Side-chain changes in a nanobody directed at a clostridial MmcQ/YjbR protein

The target is an MmcQ/YjbR family DNA-binding protein from Clostridia, with the sequence: MTVDEIKKYCIDKPMTTEEYPFGDIPICYKLNGKIFAQLYPKSDRYMITLKCSPQEGEFYRTAFPSIVVRGYHCPPVQQPYWNTVYLDNFPDNELKVMIDMAYDLVFKSFSKKVQEKLLKTIGNI

The starting nanobody, numbered sequentially rather than by an antibody scheme, is: QLQLVESGGGLVQAGGSMRLSCAASRNIRNYVMGWHRQAPGKQRELVAKIFIDAAEYADSVKGRFTISRDNTKNTVYLQMNSLKVEDTAVYYCAAKRFSEKYAYWGQGTQVTVSS

Structure prediction before any mutation:
Amino acid sequence: MTVDEIKKYCIDKPMTTEEYPFGDIPICYKLNGKIFAQLYPKSDRYMITLKCSPQEGEFYRTAFPSIVVRGYHCPPVQQPYWNTVYLDNFPDNELKVMIDMAYDLVFKSFSKKVQEKLLKTIGNI
Amino acid sequence: QLQLVESGGGLVQAGGSMRLSCAASRNIRNYVMGWHRQAPGKQRELVAKIFIDAAEYADSVKGRFTISRDNTKNTVYLQMNSLKVEDTAVYYCAAKRFSEKYAYWGQGTQVTVSS
């Protein structure tokens, strides 16, 4: 996926904001104040850091050795919960799955009351 | 384009149970999925909606109906328990993205509850 395609895929998720809490880079995608994706869009460091479960994280690191690694700039206690994906030649379908799972994990991390409030914000069917 | 196909409707006795299914033609992750119903001579009403694992219900079905989804099958379910004659209606599956003006609709499935 191109940088613009990745940005669009992230921002198209319901209630997502694009933010720059650390300066120009990474570009952070948040749901209700929590980051699910951190994009490094420059060609010299073309990668994305994504929220994951420890089990999901290990699965992808094993399936894509040297391409999916532990979270970039993560303290050791946080590393099981973040994967970094080097985006050169990474399959589009797998990247979309990983972004989807990152978003879903952040949504599920909120209390039931917060999730219900967010559901009302999405609007009517 | 997103296509929705309902199944599982039919005739059931009052107090019985029934499960409706809605198969989507595409990934439903970014959609609010819902069930609506329309009884003869009445306006279509929301029964339940779900996003990820957050669900809401109409007051008339709380505690009796459960909406759920299976992402691996792109399918949404409505488990209907303790059915009443008043639940007799055509049940419609609907899907809407946050940013879109219009929802997608299925063709509906008839549920008839006999006393």

All structures and binding effects described here, however plausible, are computed and have not been measured.

The first trial applies E56→D/A94→T/R97→Y/F98→L to the starting design, which serves as the template until a variant outperforms it. In CDR3, F98 rests on target P14 and I122; the other three residues only graze the target. The set is predicted to reduce affinity. No reliable complex emerges, and the loss cannot be assigned to any one change.

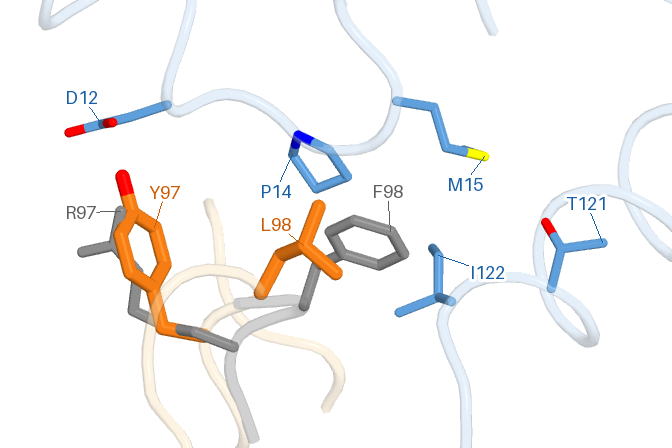
F98→L/R97→Y near target D12, P14 and I122, with old side chains gray, new ones orange and target residues blue. Dashes in these pictures mark polar contacts in a single prediction; the text counts only contacts that most of the models share.

A54→P alters a CDR2 alanine lying against target F107 and Q115. The computed verdict is strongly detrimental. The variant has no convincing placement, possibly because proline restricts the backbone and distorts the loop.

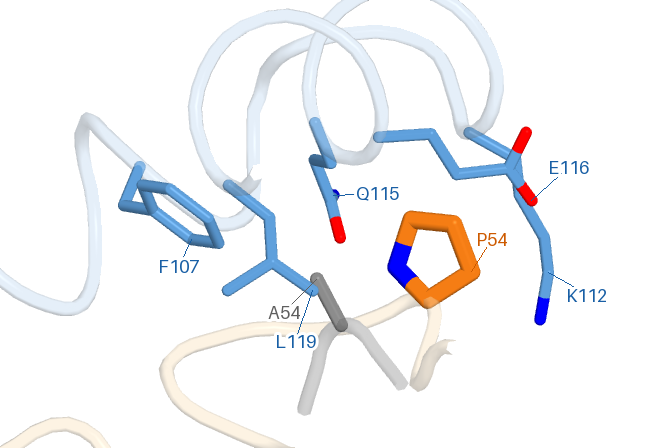
A54→P, laid onto the template's pose, beside target F107 and Q115.

D53→S removes a CDR2 charge next to target K108. Should the binder carry it, affinity is expected to hold steady. Serine keeps that contact and adds a hydrogen bond to target Q115, suggesting that the charge is dispensable. The template retains D53.

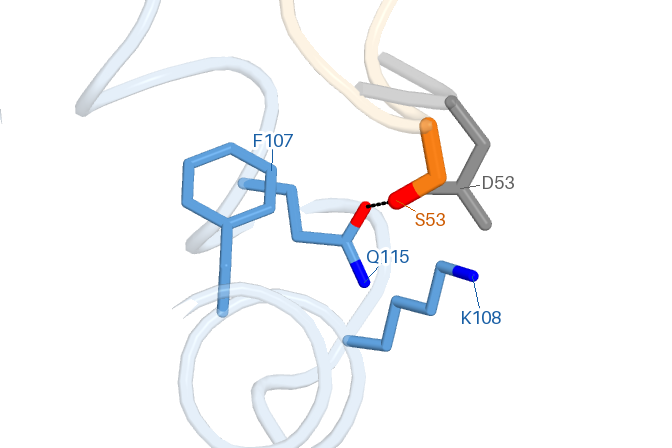
D53→S beside target F107, K108 and Q115.

In CDR1, N30→D replaces an amide that hydrogen-bonds to target K13 and touches P14. Against the template, it is predicted to tie on binding and is not kept. Aspartate forms a salt bridge with K13 but approaches target D100, so attraction and repulsion may cancel.

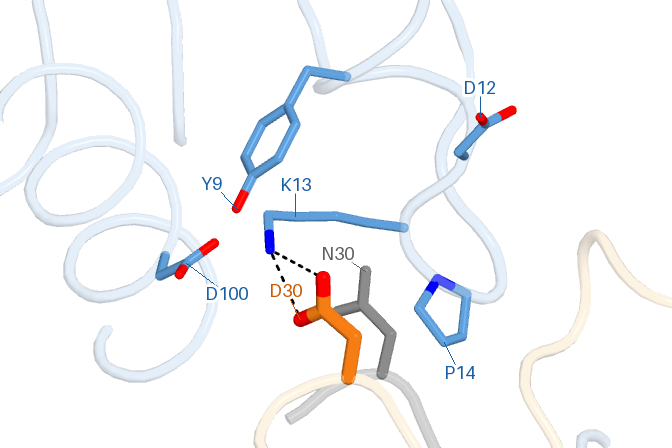
N30→D beside target K13, P14 and D100.

The next trial combines I50→L/D53→E/E56→R/F98→A. I50 and E56 skim the target around L119, D53 meets target K108, and F98 covers target P14 and I122. The prediction marks the set as affinity-reducing. E53 hydrogen-bonds to target Q115, but L50 has no stable contact, A98 reaches only P14, and R56, lying along target L119 and K120, brings two positive charges together. Lost ring packing and repulsion are both plausible causes, though neither is isolated.

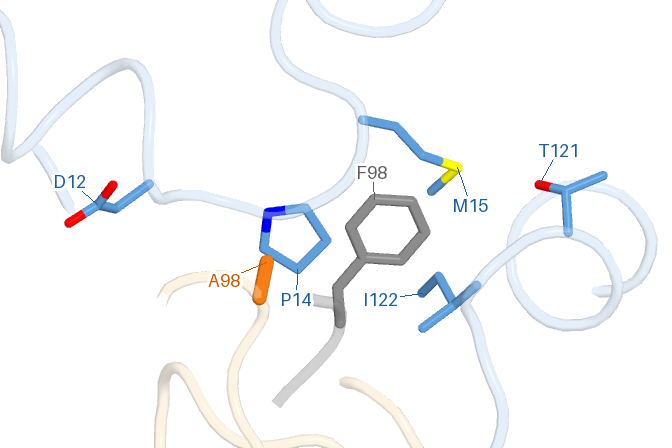
F98→A beside target P14, M15 and I122.

R29→L replaces the CDR1 arginine that forms salt bridges with target D100 and D104. The modelled variant is judged detrimental. Its binding mode is uncertain, but leucine presumably offers these acids no polar partner.

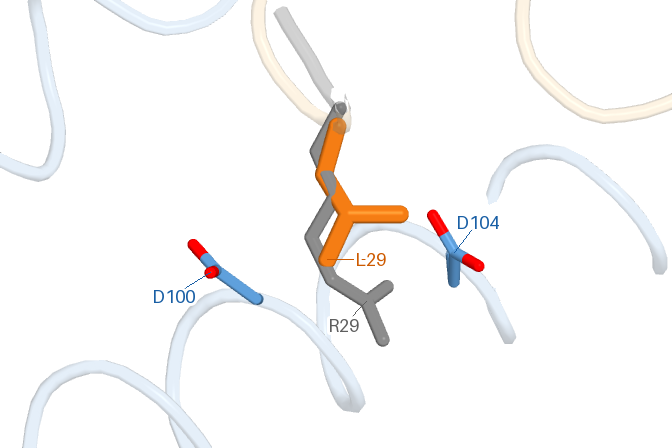
R29→L beside target D100 and D104.

K49→H/I52→D/D53→S/E56→R reworks CDR2. K49 touches target L119 and hydrogen-bonds to the backbone of G123, while I52 nestles among target Y103, D104, F107 and K108. With these changes, predicted affinity falls sharply, and no dependable pose is found. D53→S is tolerated alone, which points toward the other changes; an aspartate beside target D104 is one suspect.

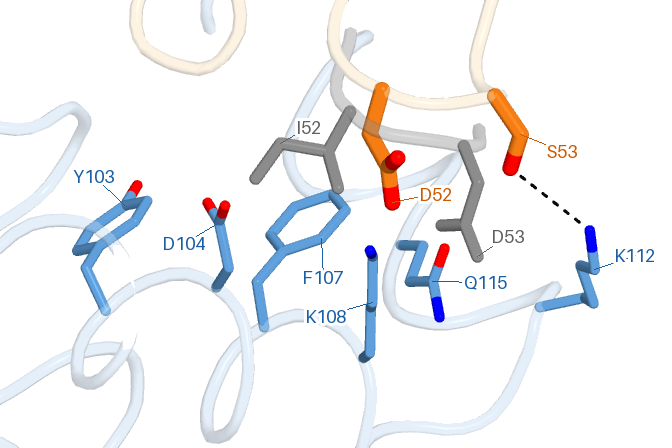
I52→D/D53→S beside target D104, F107 and K108.

I52→N places an amide of similar size to isoleucine against the same four helical residues of the target. It is predicted to lose heavily to the template. The complex cannot be modelled with confidence, consistent with a need for nonpolar packing against target Y103 and F107.

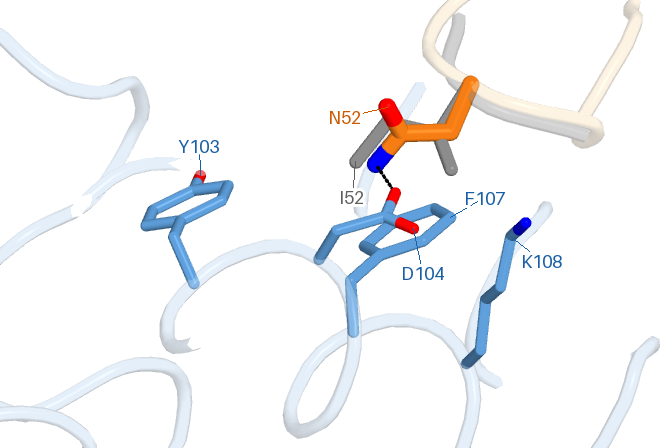
I52→N beside target Y103, D104, F107 and K108.

N30→I/I52→R/D53→L/A54→Q changes the binder's partner for target K13 and three CDR2 residues that contact the target between Y103 and Q115. The computed effect is strongly affinity-reducing. With no trustworthy pose, the contacts cannot show which change is responsible.

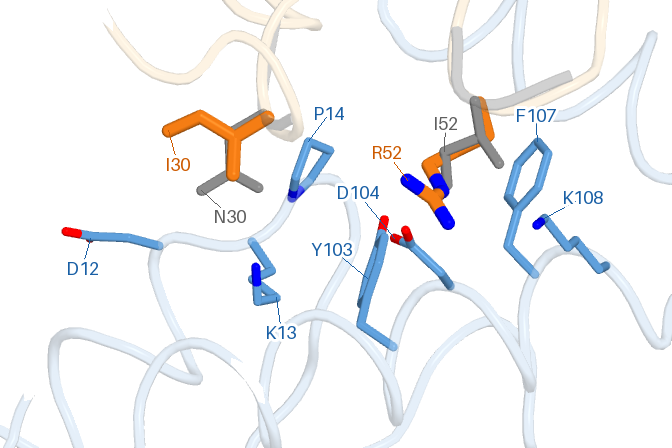
I52→R/N30→I, laid onto the template's pose, near target K13, D104 and F107.

I52→A shortens the side chain that spans target Y103, D104, F107 and K108. The predicted verdict is detrimental. Alanine reaches only F107, and the binder shifts: N30 gains hydrogen bonds to target Y9 and D100, while R29 loses its salt bridge to D100 and framework H36 leaves target I125. The bulk of isoleucine therefore seems to hold the wider interface in register.

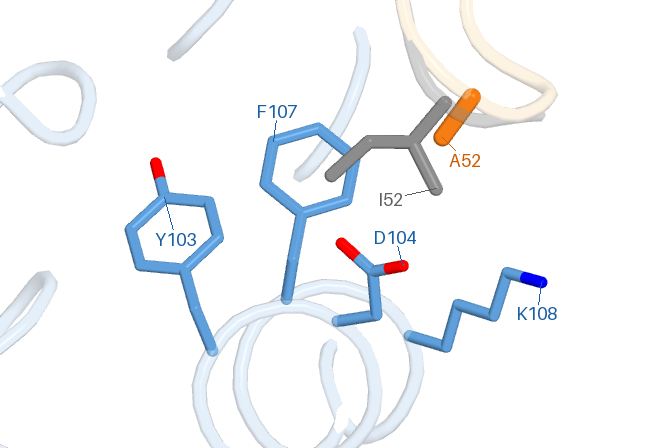
I52→A beside target Y103, D104, F107 and K108.

E56→L exchanges a CDR2 glutamate that only brushes target L119 and K120. Should the binder carry leucine here, its affinity is expected to rise, and this variant becomes the template. L56 settles against target E116, L119 and K120. It probably suits both the target leucine and the aliphatic stems of the charged residues, while removing a negative charge near E116.

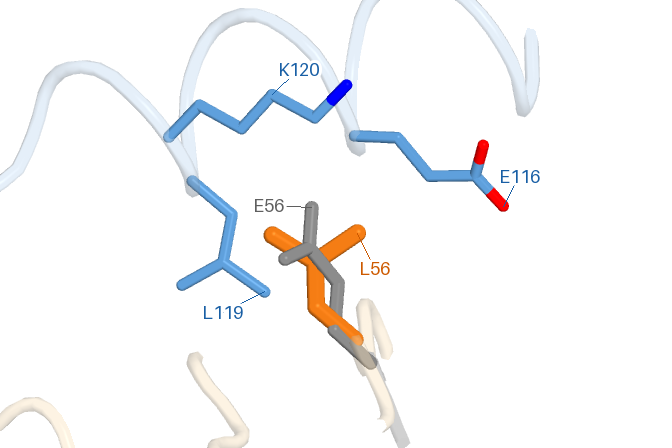
E56→L beside target E116, L119 and K120.

D53→T returns to the aspartate touching target K108. Against the new template, it ties in predicted binding and is not adopted. Like serine, threonine keeps the K108 contact and hydrogen-bonds to target Q115, a bond that may do little more than replace one to water.

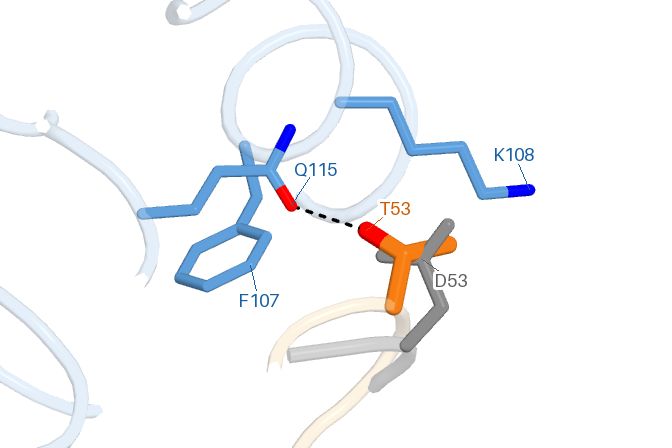
D53→T beside target F107, K108 and Q115.

A55→V enlarges a CDR2 residue in marginal contact with target E116 and L119. The change is computed to be affinity-reducing. Valine engages them no more closely, and binder D53 loses contact with target K108, perhaps because the branched side chain disturbs the loop.

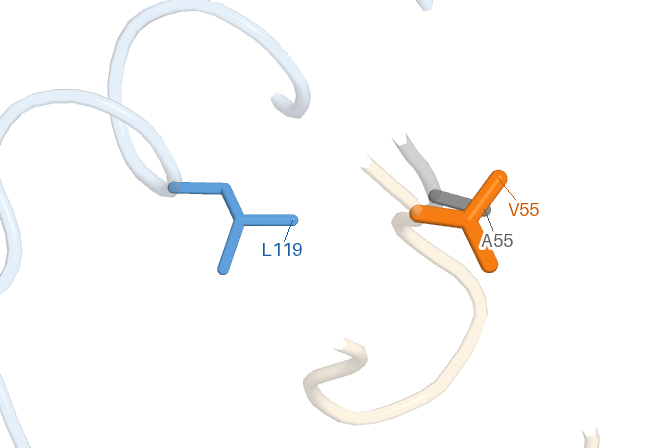
A55→V beside target L119.

R29→E/K49→G/L56→F/K96→S spans all three loops. R29 pairs with target D100 and D104, K49 and L56 share target L119, and K96 skims target N124 and I125. The modelled verdict is strongly detrimental, with no credible complex. Glutamate facing two acids is a likely liability, although the other changes may contribute.

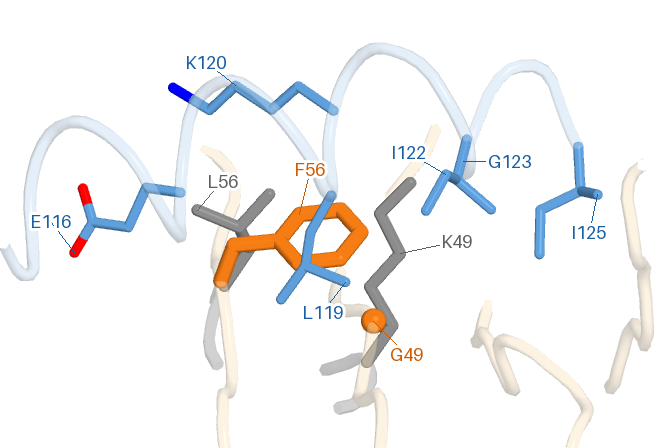
L56→F/K49→G near target E116, L119, K120 and I125.

F98→Y adds a hydroxyl to the CDR3 ring, which in this template contacts target P14, M15 and I122. With tyrosine, predicted affinity rises, and the change joins L56 in the template. The ring touches the same three residues, so the contacts do not explain the gain.

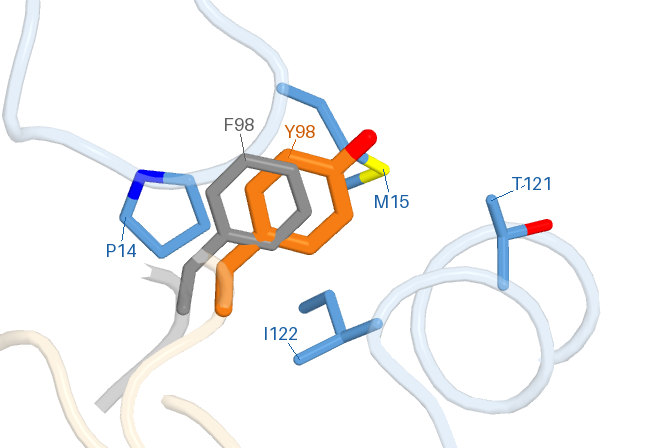
F98→Y beside target P14, M15 and I122.

R29→G/K49→E/A55→S/Y98→N replaces that ring, the arginine paired with the target's acids, the lysine bonded to target G123 and a peripheral alanine. Against the template, it is expected to lose by a wide margin. G29 makes no lasting contact, E49 and S55 merely graze the target, and N98 trades target M15 and I122 for D12 and K13. Several anchors appear to weaken together.

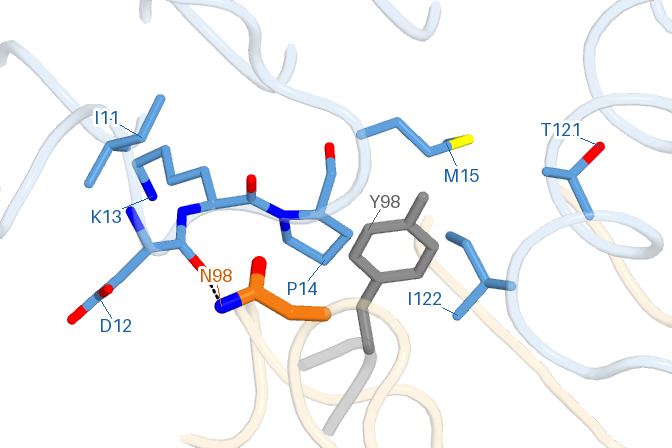
Y98→N beside target D12, K13, P14 and I122.

K96→Y changes a CDR3 lysine in light contact with target N124 and I125. The prediction classes it as strongly affinity-reducing. Tyrosine lies against target G123 and I125, but binder V32 loses its packing with I125, H36 its hydrogen bond to that residue's backbone, and N30 its contact with target P14. The ring may displace the end of the target chain from a better position.

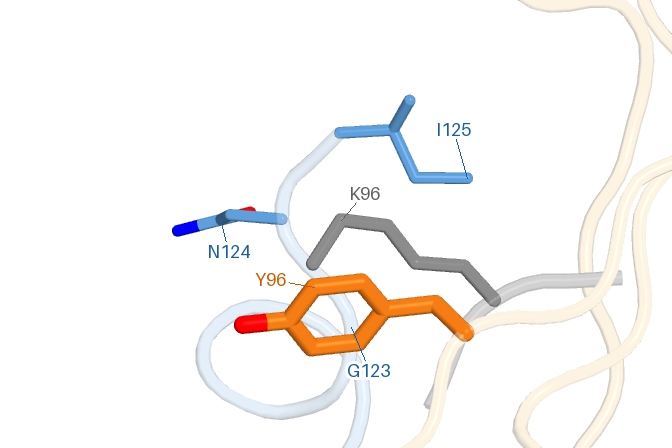
K96→Y beside target G123, N124 and I125.

R29→H/V32→L/G34→F/F51→W alters three CDR1 residues and one in CDR2. R29 bridges target D100 and D104, V32 touches target L119, I122 and I125, G34 scarcely reaches I125, and F51 sits among target P14, Y103, F107 and I122. The computed verdict is beneficial, and all four changes enter the template. H29 stays against D100 and hydrogen-bonds to D104, L32 contacts I122, F34 meets I125, and W51 keeps the partners of phenylalanine. Binder K49 also gains hydrogen bonds to target N124 and the L119 backbone, although some contacts lapse, including that of Y98 with target M15. Fuller nonpolar packing may explain the gain, but no single change can be credited.

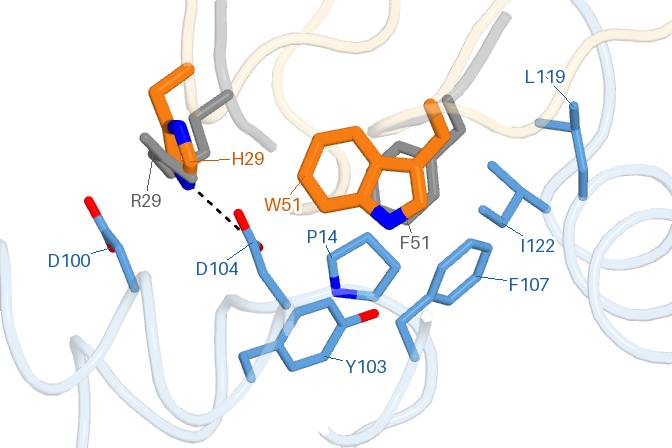
F51→W/R29→H near target P14, D100, Y103, D104 and F107.

I52→R puts a long cationic side chain where isoleucine still contacts target Y103, D104, F107 and K108. Should the binder carry it, affinity is predicted to fall. Arginine forms a salt bridge with D104 and keeps F107, but gives up Y103 and K108 and approaches the positive charge of target K13. The new ion pair apparently does not repay these costs.

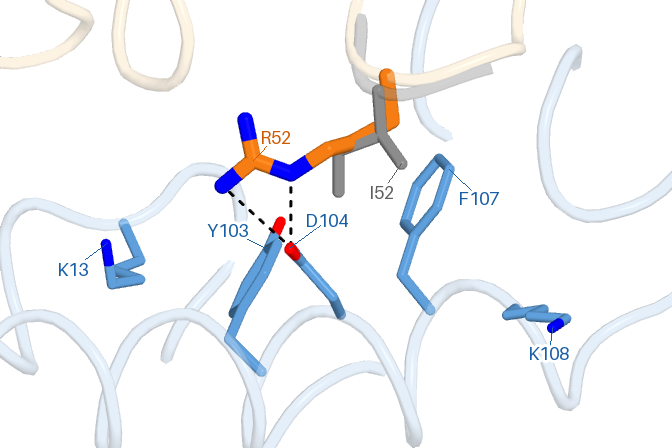
I52→R beside target K13, D104 and F107.

The best design carries R29→H/V32→L/G34→F/F51→W/E56→L/F98→Y. It has a confidently modelled interface and is predicted to bind far better than the starting nanobody. Its sequence is: QLQLVESGGGLVQAGGSMRLSCAASRNIHNYLMFWHRQAPGKQRELVAKIWIDAALYADSVKGRFTISRDNTKNTVYLQMNSLKVEDTAVYYCAAKRYSEKYAYWGQGTQVTVSS

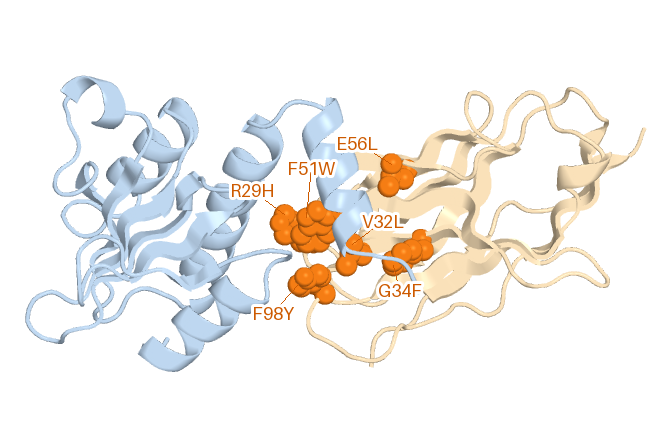
The final complex, with the target pale blue, the binder pale orange and side chains that differ from the start as orange spheres.

The predictions favor a largely nonpolar interface centered on CDR2. Binder position 51 presents an aromatic ring to target P14, Y103, F107 and I122, and position 52 prefers isoleucine to the smaller, polar or charged residues tried. Leucine suits position 56, against target E116, L119 and K120, as tyrosine suits position 98, over target P14 and I122. Binder L32 and F34 pack against target I122 and I125 respectively, although they, like W51 and H29, are supported only as a group.

Around this core, the predictions favor a hydrogen-bond donor at binder position 29, facing target D100 and D104, and accept either asparagine or aspartate at 30 and a small polar residue at 53. Binder K49 appears worth keeping for its bonds to the end of the target chain, though it is never changed alone. The changes they disfavor include leucine at 29, proline at 54, valine at 55 and tyrosine at 96, where new contacts come at the expense of established ones.